Reshaping an antibody Fv against the bacterial ribosomal protein uS17

The target was the small ribosomal subunit protein uS17 from Bacteria, a protein that binds ribosomal RNA. The binder was an antibody Fv, made of a VH and a VL domain. Everything reported here about binding is a prediction drawn from modelled structures, not a measurement. Residues are numbered sequentially along each chain, not by an antibody scheme.

Target sequence: MTEATEVNVTESTAPAPKEKSVQKRRRGYVVSDKMDKTIVVEVEDRKSHSLYGKIVRSTKRVKAHDEDNTAGVGDLVLIEETRPLSKDKHFRLVEIVEKAR

Starting binder, VH and VL: VH: DVQLQESGPSLVKPSQTLSLTCSVTGDSITDDFWSWIRKFPGNRLEYMGYVDLDGDTEYNPSLKSRISITRDTSKNQYYLDLNSVTTEDTATYYCANGSMEYWGQGTLVTVSA VL: DIVLTQSPATLSVTPGNSVSLSCRASQSVRNALHWYQQKSHESPRLLIKYASILLSGIPSRFSGSGSGTDFTLSINSVETEDFGMYFCQQTLSSPYTFGGGTKLEIK

Computed backbone of the complex, before any changes:
Amino acid sequence: MTEATEVNVTESTAPAPKEKSVQKRRRGYVVSDKMDKTIVVEVEDRKSHSLYGKIVRSTKRVKAHDEDNTAGVGDLVLIEETRPLSKDKHFRLVEIVEKAR
Amino acid sequence: DVQLQESGPSLVKPSQTLSLTCSVTGDSITDDFWSWIRKFPGNRLEYMGYVDLDGDTEYNPSLKSRISITRDTSKNQYYLDLNSVTTEDTATYYCANGSMEYWGQGTLVTVSA
Amino acid sequence: DIVLTQSPATLSVTPGNSVSLSCRASQSVRNALHWYQQKSHESPRLLIKYASILLSGIPSRFSGSGSGTDFTLSINSVETEDFGMYFCQQTLSSPYTFGGGTKLEIK
């Protein structure tokens, strides 16, 4: 931006900021952190909000990558879908939204 | 909606293997964790173990030498095998999903000579 | 093993009154404490997960609080359908132990 005049569009060919959301993100509680660099997260999918106010949900457990082993059981985390990192590990930890006390 | 149903014998002799089946409908067993829980006479609940998404297991240490939890993804079923039973294994056995939101109705298994 | 001690063992209440059920852990379980209801001849029913998260379909008169070692299940204005057994369970570390239960009965 402040470098040269012909780059007045910030990195005109640069990848868009992460807010473009090319990957699906989920929130959920960590249910296991026993494995090295892997957490199990319980995620809830809301399918449709019926006209009667009923929330239809499905709750499943998924494995996510936690490179630095930072998340613990009970933490509320944000995870993001990735390429398969192992047989059934298709997510990575993005951030810990709320630490369990 | 997910439904679970236990099946198997209601009477097992001491020293034999207790074998139970949980039939799952409304979801694929490859998409969640699946648990076994038992309730003894006197209202004591015991978590026995689970099988995970990969087919790997974790067991209550008190049962580790006797328990096996397996699954058959083609039948959408998972199983409990408890070896070398005694009368102290008499209980109502439940299957449940990983979040414990869906439970089978339970099956009473009596261990008696 | 983490021991969960529930008190009281039996709680008699007149419908319409409010009650609190206690679960105490022998060591911290953080927020990994869950509450179940079990009525006669039924399977356990999960009411509250992670100390305070009310499951969908559970009446709002149920609530949970606490962290660490001391947890409370509260029922505001008990209804006749609420009578039965209540269990807590921790899932911080294996084995995932249950409490001994509190029987909620009509006074």

The modelled site on the target was rich in positive charge, with Lys34, Lys60, Arg61 and Lys63 all within reach of the binder. VH met them with acids: Asp27 formed a salt bridge with Lys60, Asp52 and Asp54 with Lys63, and Glu58 with Lys34. In the third VH loop, Gly98 made a backbone hydrogen bond to Arg61, while Glu101 hydrogen-bonded to Thr59. VL covered a less charged patch, where Tyr50 packed on the target's Tyr29, Val31 and Gly74. VL Lys49 paired with the target's Glu42. The starting design served as the first running best.

The first mutant combined Gly98 to Thr in VH with Ser56 to Gly in VL. Gly98, in the third VH loop, gave the backbone hydrogen bond to Arg61; Ser56, in the second VL loop, had no steady contact with the target. Seemingly, the mutant's predicted affinity for the target was far lower than that of the running best, which stayed unchanged. The model gave no reliable placement for either new residue. Threonine's added bulk may have disturbed the tight spot beside Arg61, though the two edits were not separated.

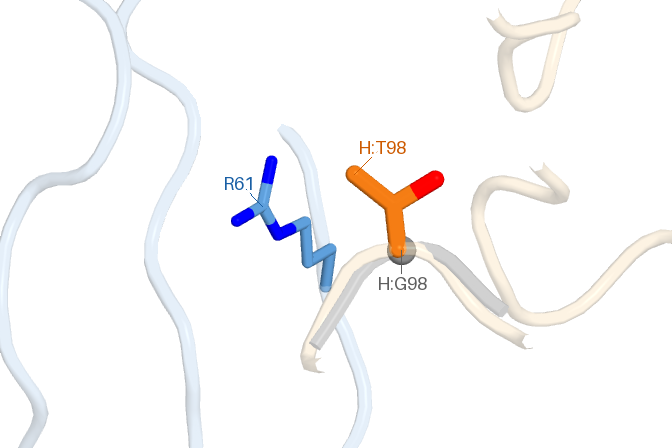
VH Gly98 to Thr beside the target's Arg61, with the old side chain in gray, the new one in orange and the target's residues in blue. Here and below, any dashes link polar atoms that lie close in one sampled model; the text goes by what most predictions agree on, which may be fewer bonds.

Next came two VH edits, Asp54 to Leu and Gly98 to Glu. Asp54, in the second loop, formed a salt bridge with Lys63 and packed on Asp88, whose like charge lay close by. Gly98 still held its backbone bond to Arg61. Set against the running best, the mutant was predicted to bind far worse, and it was dropped. Its interface could not be modelled with confidence. Leucine has no charge to offer Lys63, which probably cost something, but the share owed to Glu98 is unknown.

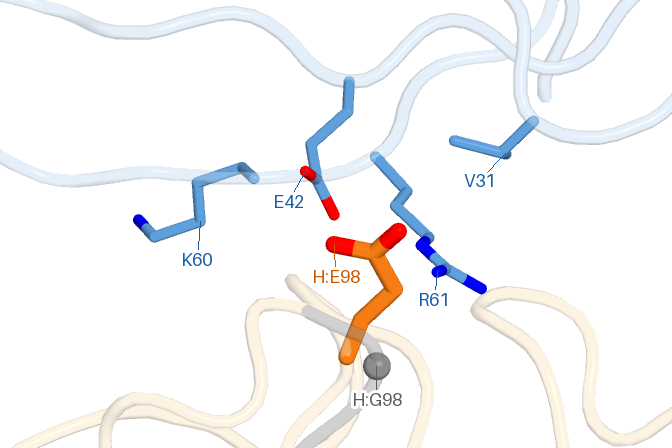
VH Gly98 to Glu, laid onto the earlier design's pose, near the target's Val31, Glu42, Lys60 and Arg61.

Three edits followed: Glu101 to Pro and Tyr102 to Asn in the third VH loop, and Arg30 to Gln in the first VL loop. Glu101 hydrogen-bonded to Thr59 and packed on it, and Tyr102 made slight contact with Arg57. Arg30 hydrogen-bonded to the backbone of Val73, formed a salt bridge with Asp75 and packed on Ala100, with Lys99's like charge nearby. Pro101, Asn102 and Gln30 together — predicted call: far worse. The running best stood, and the new contacts could not be read from the model. Neither proline nor glutamine carries the charge it replaced, a likely but unproven part of the loss.

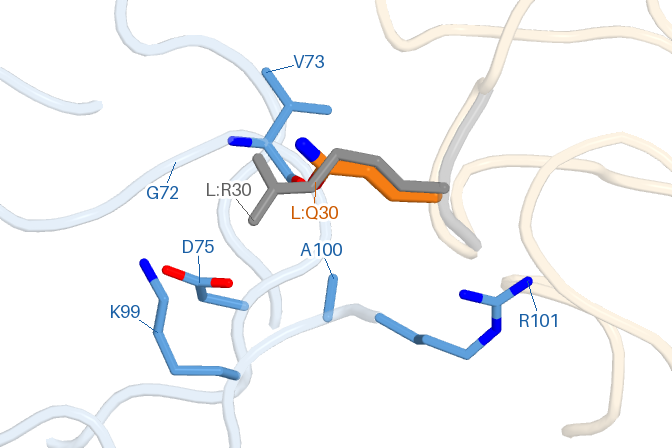
VL Arg30 to Gln, laid onto the earlier design's pose, near the target's Gly72, Val73, Asp75, Lys99, Ala100 and Arg101.

Another mutant paired Asp31 to Asn in the first VH loop with Asn31 to Phe in the first VL loop. VH Asp31 only grazed Lys60 and Arg61, whereas VL Asn31 hydrogen-bonded to the backbone of Gly74 and packed on it. Seemingly, this mutant's affinity, as predicted, was far below that of the running best, which was kept. No dependable pose emerged. Phenylalanine cannot make a side-chain hydrogen bond to Gly74, which plausibly contributed.

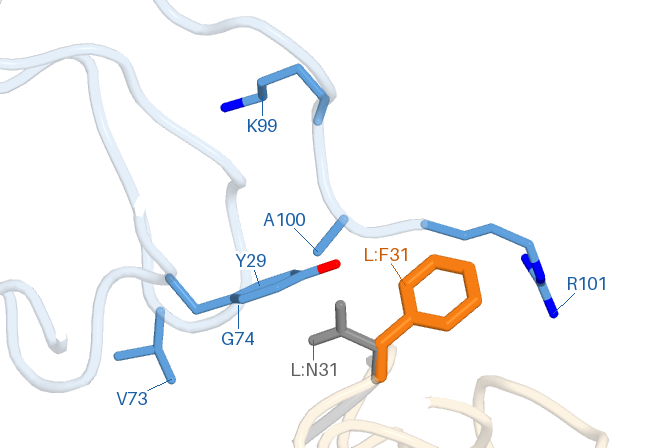
VL Asn31 to Phe, laid onto the earlier design's pose, near the target's Tyr29, Val73, Gly74, Lys99, Ala100 and Arg101.

The next mutant carried Asp54 to Gly and Glu58 to Lys in VH, with Lys49 to Asn in the VL framework. Each old residue had a salt bridge: Asp54 with Lys63, Glu58 with Lys34, and Lys49 with Glu42. Measured against the running best in the models, its binding was predicted to be far inferior, and all three edits were discarded. The new side chains could not be placed reliably. The likely reason is charge: two pairings were removed, and Lys58 would have faced another lysine.

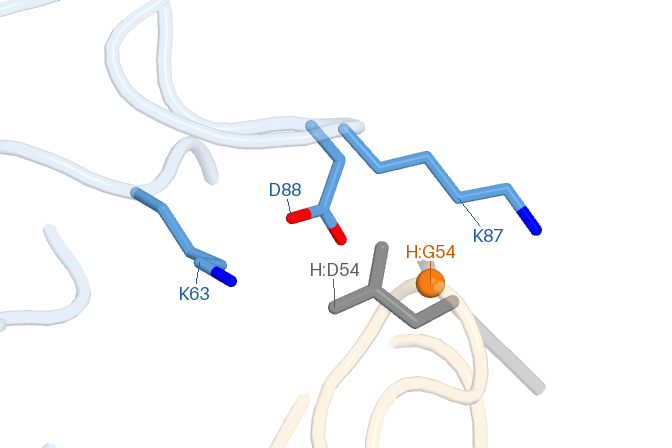
VH Asp54 to Gly near the target's Lys63, Lys87 and Asp88.

Two more VH edits were tried together, Asp32 to Glu in the first loop and Asn97 to Tyr at the start of the third. Asp32 lay lightly against Thr59, Lys60 and Arg61, and Asn97 lightly against Thr59. Glu32 with Tyr97 — predicted call: far worse. The running best did not change. With no trustworthy pose, the contacts do not explain the result; glutamate keeps the charge, so the added size at one or both positions is only a suspicion.

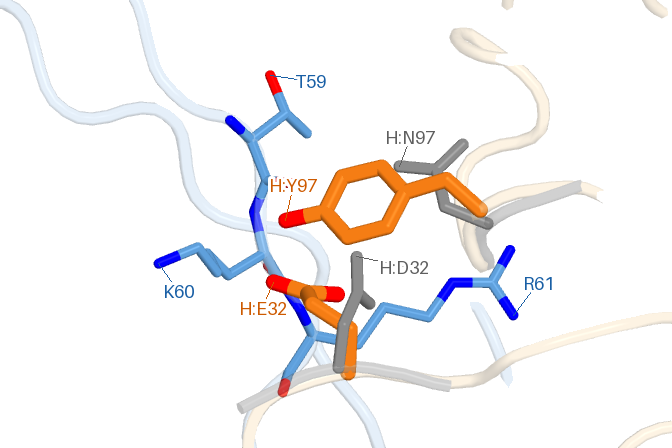
VH Asp32 to Glu and Asn97 to Tyr, laid onto the earlier design's pose, near the target's Thr59, Lys60 and Arg61.

Gly98 to Arg in VH was then joined to Tyr96 to Phe in the third VL loop. Gly98 supplied its backbone bond to Arg61, and Tyr96 hydrogen-bonded to Lys34. Seemingly, the mutant's predicted affinity was far lower than that of the running best, which remained in place. Here too the modelled interface was unreliable. Arginine would bring bulk and like charge towards Arg61, while phenylalanine lacks the hydroxyl of tyrosine; either could have done harm.

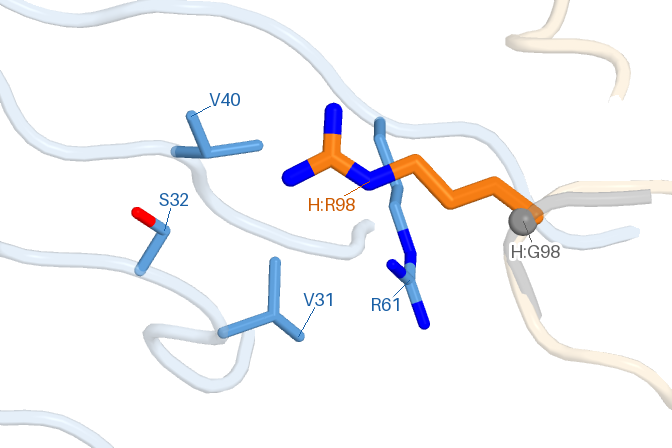
VH Gly98 to Arg near the target's Val31, Ser32, Val40 and Arg61.

The following mutant had Asp31 to Gly in the first VH loop and Tyr50 to Trp in the second VL loop. Asp31 made slight contact with Lys60 and Arg61; Tyr50 packed on Tyr29, Val31 and Gly74. Set against the running best, this mutant was predicted to bind better, and both edits were carried forward. Gly31 kept the same slight contacts, while Trp50 still covered the old patch and also reached Val30 and Val73. Tryptophan's larger aromatic surface probably suits this mostly nonpolar patch, though Gly31 may share the credit.

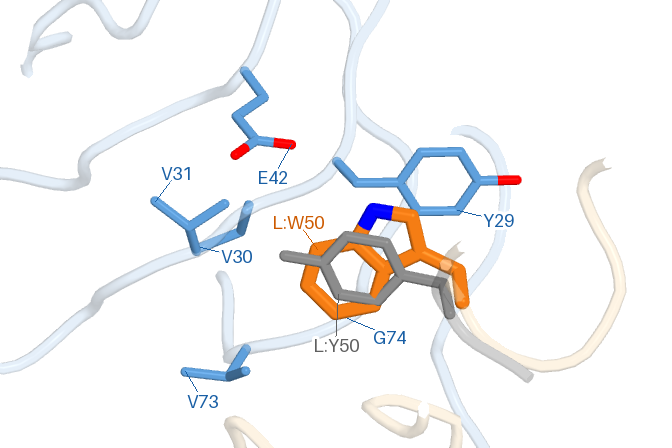
VL Tyr50 to Trp near the target's Tyr29, Val30, Val31, Glu42, Val73 and Gly74.

On that new running best, Leu53 to Ile in the second VH loop was combined with Arg30 to Lys in the first VL loop. Leu53 packed on Val62. Arg30 hydrogen-bonded to the backbone of Val73, paired with Asp75 and packed on Ala100 and Arg101, with Lys99's like charge close by. Ile53 with Lys30 — predicted call: better. Both edits were retained. Ile53 now packed on Lys63, and Lys30 kept only its packing on Ala100 and Arg101. The listed contacts shrank, so they do not account for the gain.

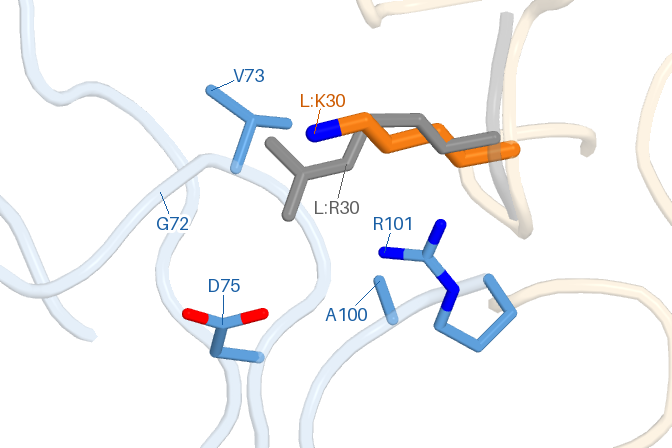
VL Arg30 to Lys near the target's Gly72, Val73, Asp75, Ala100 and Arg101.

Phe33 to Asp in the first VH loop was next paired with Ala32 to Val in the first VL loop. Phe33 packed on Val40 and Arg61, and Ala32 made slight contact with Val73. Seemingly, the mutant's affinity was predicted to be about the same as that of the running best, which was kept. Asp33 gained a salt bridge with Arg61, and Val32 packed on Val73. Elsewhere, however, Asp52 lost its salt bridge with Lys63 and Asp32 lost contacts with Lys60 and Arg61, so gains and losses may have offset each other.

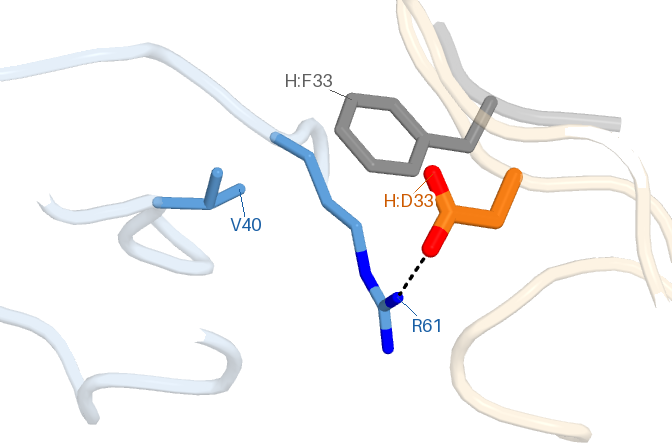
VH Phe33 to Asp near the target's Val40 and Arg61.

Another pair joined Gly98 to Asn in VH with Asn31 to His in VL. Gly98 still gave its backbone bond to Arg61, and Asn31 its side-chain bond to the backbone of Gly74. Set against the running best, the mutant was predicted to be a far inferior binder, and neither edit was kept. No credible pose was available to show what replaced those contacts. Both new side chains are larger than the old ones, which may have mattered at either place.

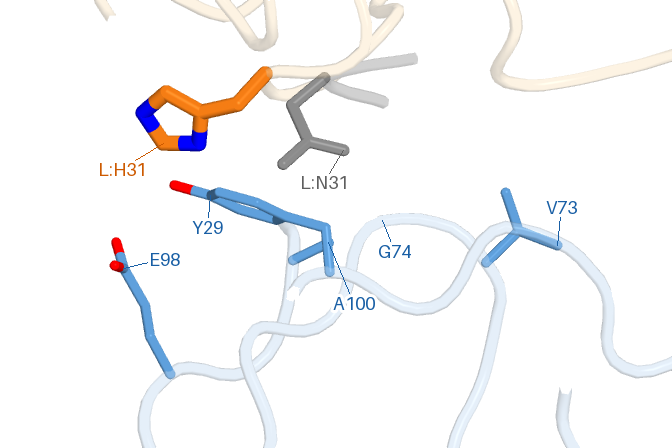
VL Asn31 to His near the target's Tyr29, Val73, Gly74, Glu98 and Ala100.

Three edits were then made at once: Gly31 to Asp in VH, and Ala32 to Val and Ile53 to Val in VL. Gly31 touched Lys60 and Arg61 lightly, Ala32 touched Val73 lightly, and Ile53 packed on Tyr29. Asp31, Val32 and Val53 together — predicted call: no real difference. The running best stayed. Val32 packed on Val73 and Val53 still packed on Tyr29, but the Asp52 salt bridge with Lys63 was lost. Exchanging isoleucine for valine preserved the nonpolar character, which fits a small effect.

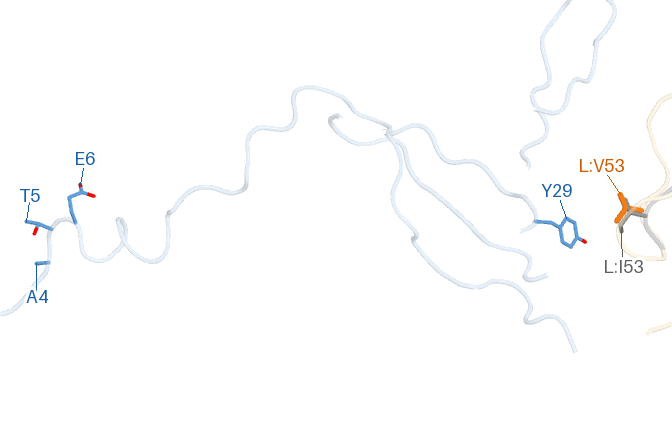
VL Ile53 to Val near the target's Ala4, Thr5, Glu6 and Tyr29.

Phe33 to Asp returned in a VH mutant that also had Ser99 to Gly and Tyr102 to Leu. Phe33 packed on Val40 and Arg61, Ser99 hydrogen-bonded to the backbone of Thr59 and packed on it, and Tyr102 packed on Ser58. Seemingly, the mutant's predicted affinity was higher than that of the running best, so all three edits were adopted. Asp33 formed a salt bridge with Arg61, Gly99 made only slight contacts, and Leu102 still packed on Ser58. The whole pose also shifted, and Asp52 again lost Lys63. Opposite charges at Asp33 and Arg61 probably helped, but the models do not isolate that edit.

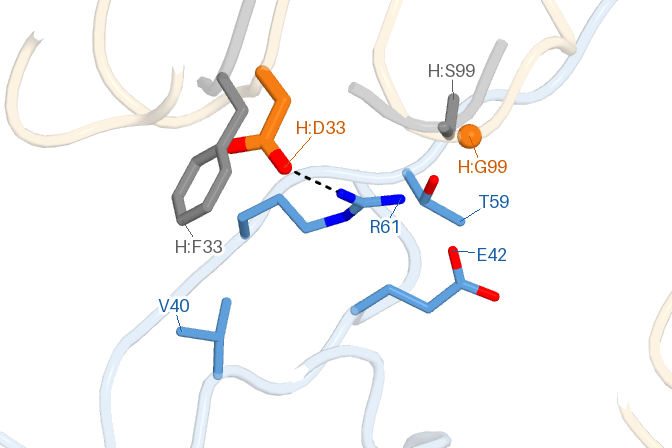
VH Ser99 to Gly and Phe33 to Asp near the target's Val40, Glu42, Thr59 and Arg61.

The next mutant combined Gly31 to Gln in VH with Trp50 to Phe and Ser56 to Tyr in VL. Gly31 now shared a backbone-to-backbone hydrogen bond with Arg61. Trp50 packed on Tyr29, Val31, Glu42, Val73 and Gly74 and hydrogen-bonded to Glu42, while Ser56 lightly touched Ile55 and Arg57. Set against the running best, its predicted binding was worse, and the edits were dropped. Gln31 kept the backbone bond and Tyr56 packed on Arg57, but Phe50 reached only Tyr29 and Gly74. Phenylalanine is smaller and has no polar group for Glu42, a probable cause.

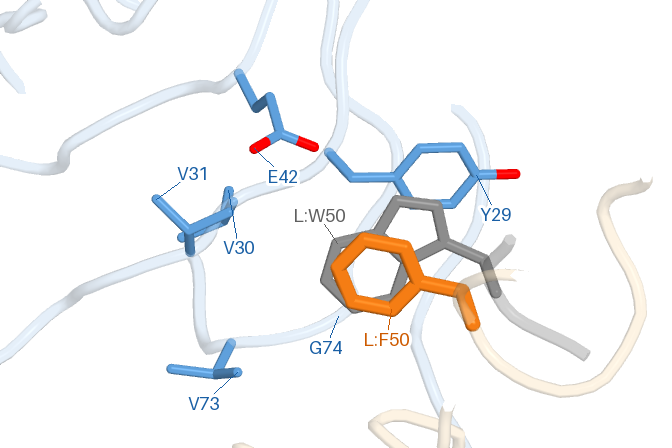
VL Trp50 to Phe near the target's Tyr29, Val30, Val31, Glu42, Val73 and Gly74.

Asp33 to Tyr in VH was tried with Asn31 to Thr in VL. Asp33 held its salt bridge with Arg61, and Asn31 its hydrogen bond to the backbone of Gly74. Tyr33 with Thr31 — predicted call: worse. The running best was left as it stood. Tyr33 packed on Val40 and Arg61, and Asp52 regained Lys63, yet Thr31 made only slight contacts. Loss of the Arg61 salt bridge and of the Gly74 bond probably outweighed the gains.

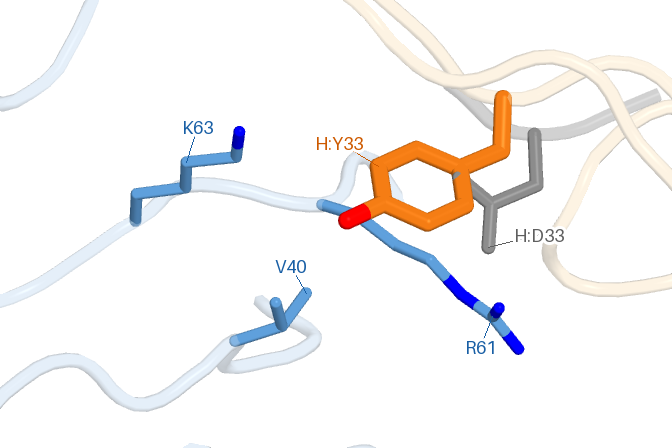
VH Asp33 to Tyr near the target's Val40, Arg61 and Lys63.

Ile53 to Leu in VH was paired with Leu92 to Tyr in the third VL loop. Ile53 packed on Arg61 and Lys63, and Leu92 on Val73. Seemingly, the mutant's predicted affinity was about equal to that of the running best, and neither edit was carried forward. Leu53 and Tyr92 kept their predecessors' contacts, though Trp50 no longer packed on Val73. Leucine and isoleucine are alike in size and polarity, which fits the small change.

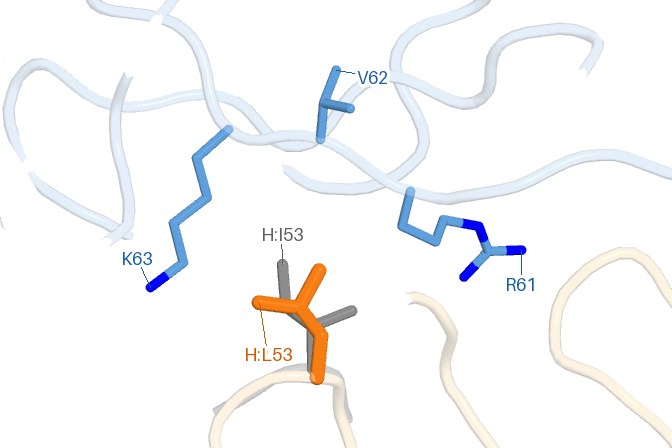
VH Ile53 to Leu near the target's Arg61, Val62 and Lys63.

The overall best was therefore the mutant that brought in Asp33, Gly99 and Leu102 in VH, on top of Gly31 and Ile53 in VH and Lys30 and Trp50 in VL. It was predicted to bind far better than the starting design, with a confidently modelled interface.

Final binder, VH and VL: VH: DVQLQESGPSLVKPSQTLSLTCSVTGDSITGDDWSWIRKFPGNRLEYMGYVDIDGDTEYNPSLKSRISITRDTSKNQYYLDLNSVTTEDTATYYCANGGMELWGQGTLVTVSA VL: DIVLTQSPATLSVTPGNSVSLSCRASQSVKNALHWYQQKSHESPRLLIKWASILLSGIPSRFSGSGSGTDFTLSINSVETEDFGMYFCQQTLSSPYTFGGGTKLEIK

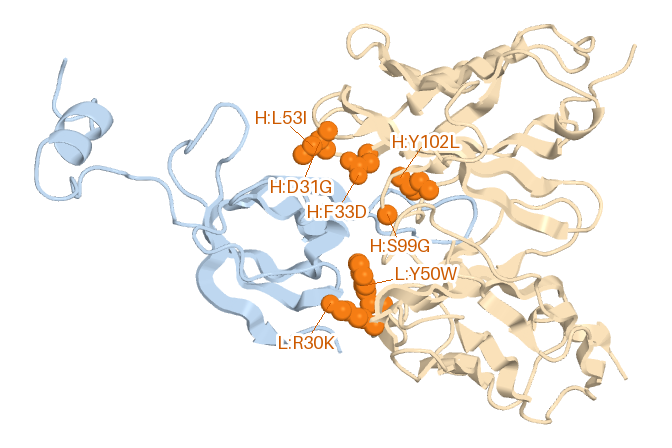
The whole final complex, with the target in pale blue, the binder in pale orange and the side chains that differ from the start as orange spheres.

For this target, the predictions favored acids in VH facing a basic surface. Asp54 paired with Lys63 and Glu58 with Lys34, and every mutant that replaced either fared far worse, always alongside other edits. At VH position 33, Asp was predicted to be equal or better than Phe, and Tyr worse than Asp, again in mixed company. VH position 98 favored glycine: Thr, Glu, Arg and Asn all came with large predicted losses, so side chains there are best avoided. At VH position 53, Leu and Ile both served, which suggests a modest nonpolar side chain is enough.

On VL, position 50 favored a broad aromatic residue, with Trp preferred over Tyr and Phe in the combinations tried. Position 31 favored Asn, which could bond to the backbone of Gly74; Phe, His and Thr all accompanied losses. Position 30 tolerated Lys in place of Arg, while neutral Gln appeared only in a much weaker mutant. Lys49 matched Glu42 and was best left alone. Because every mutant carried at least two edits, these lessons are leanings, not proofs, and single edits would be needed to settle them.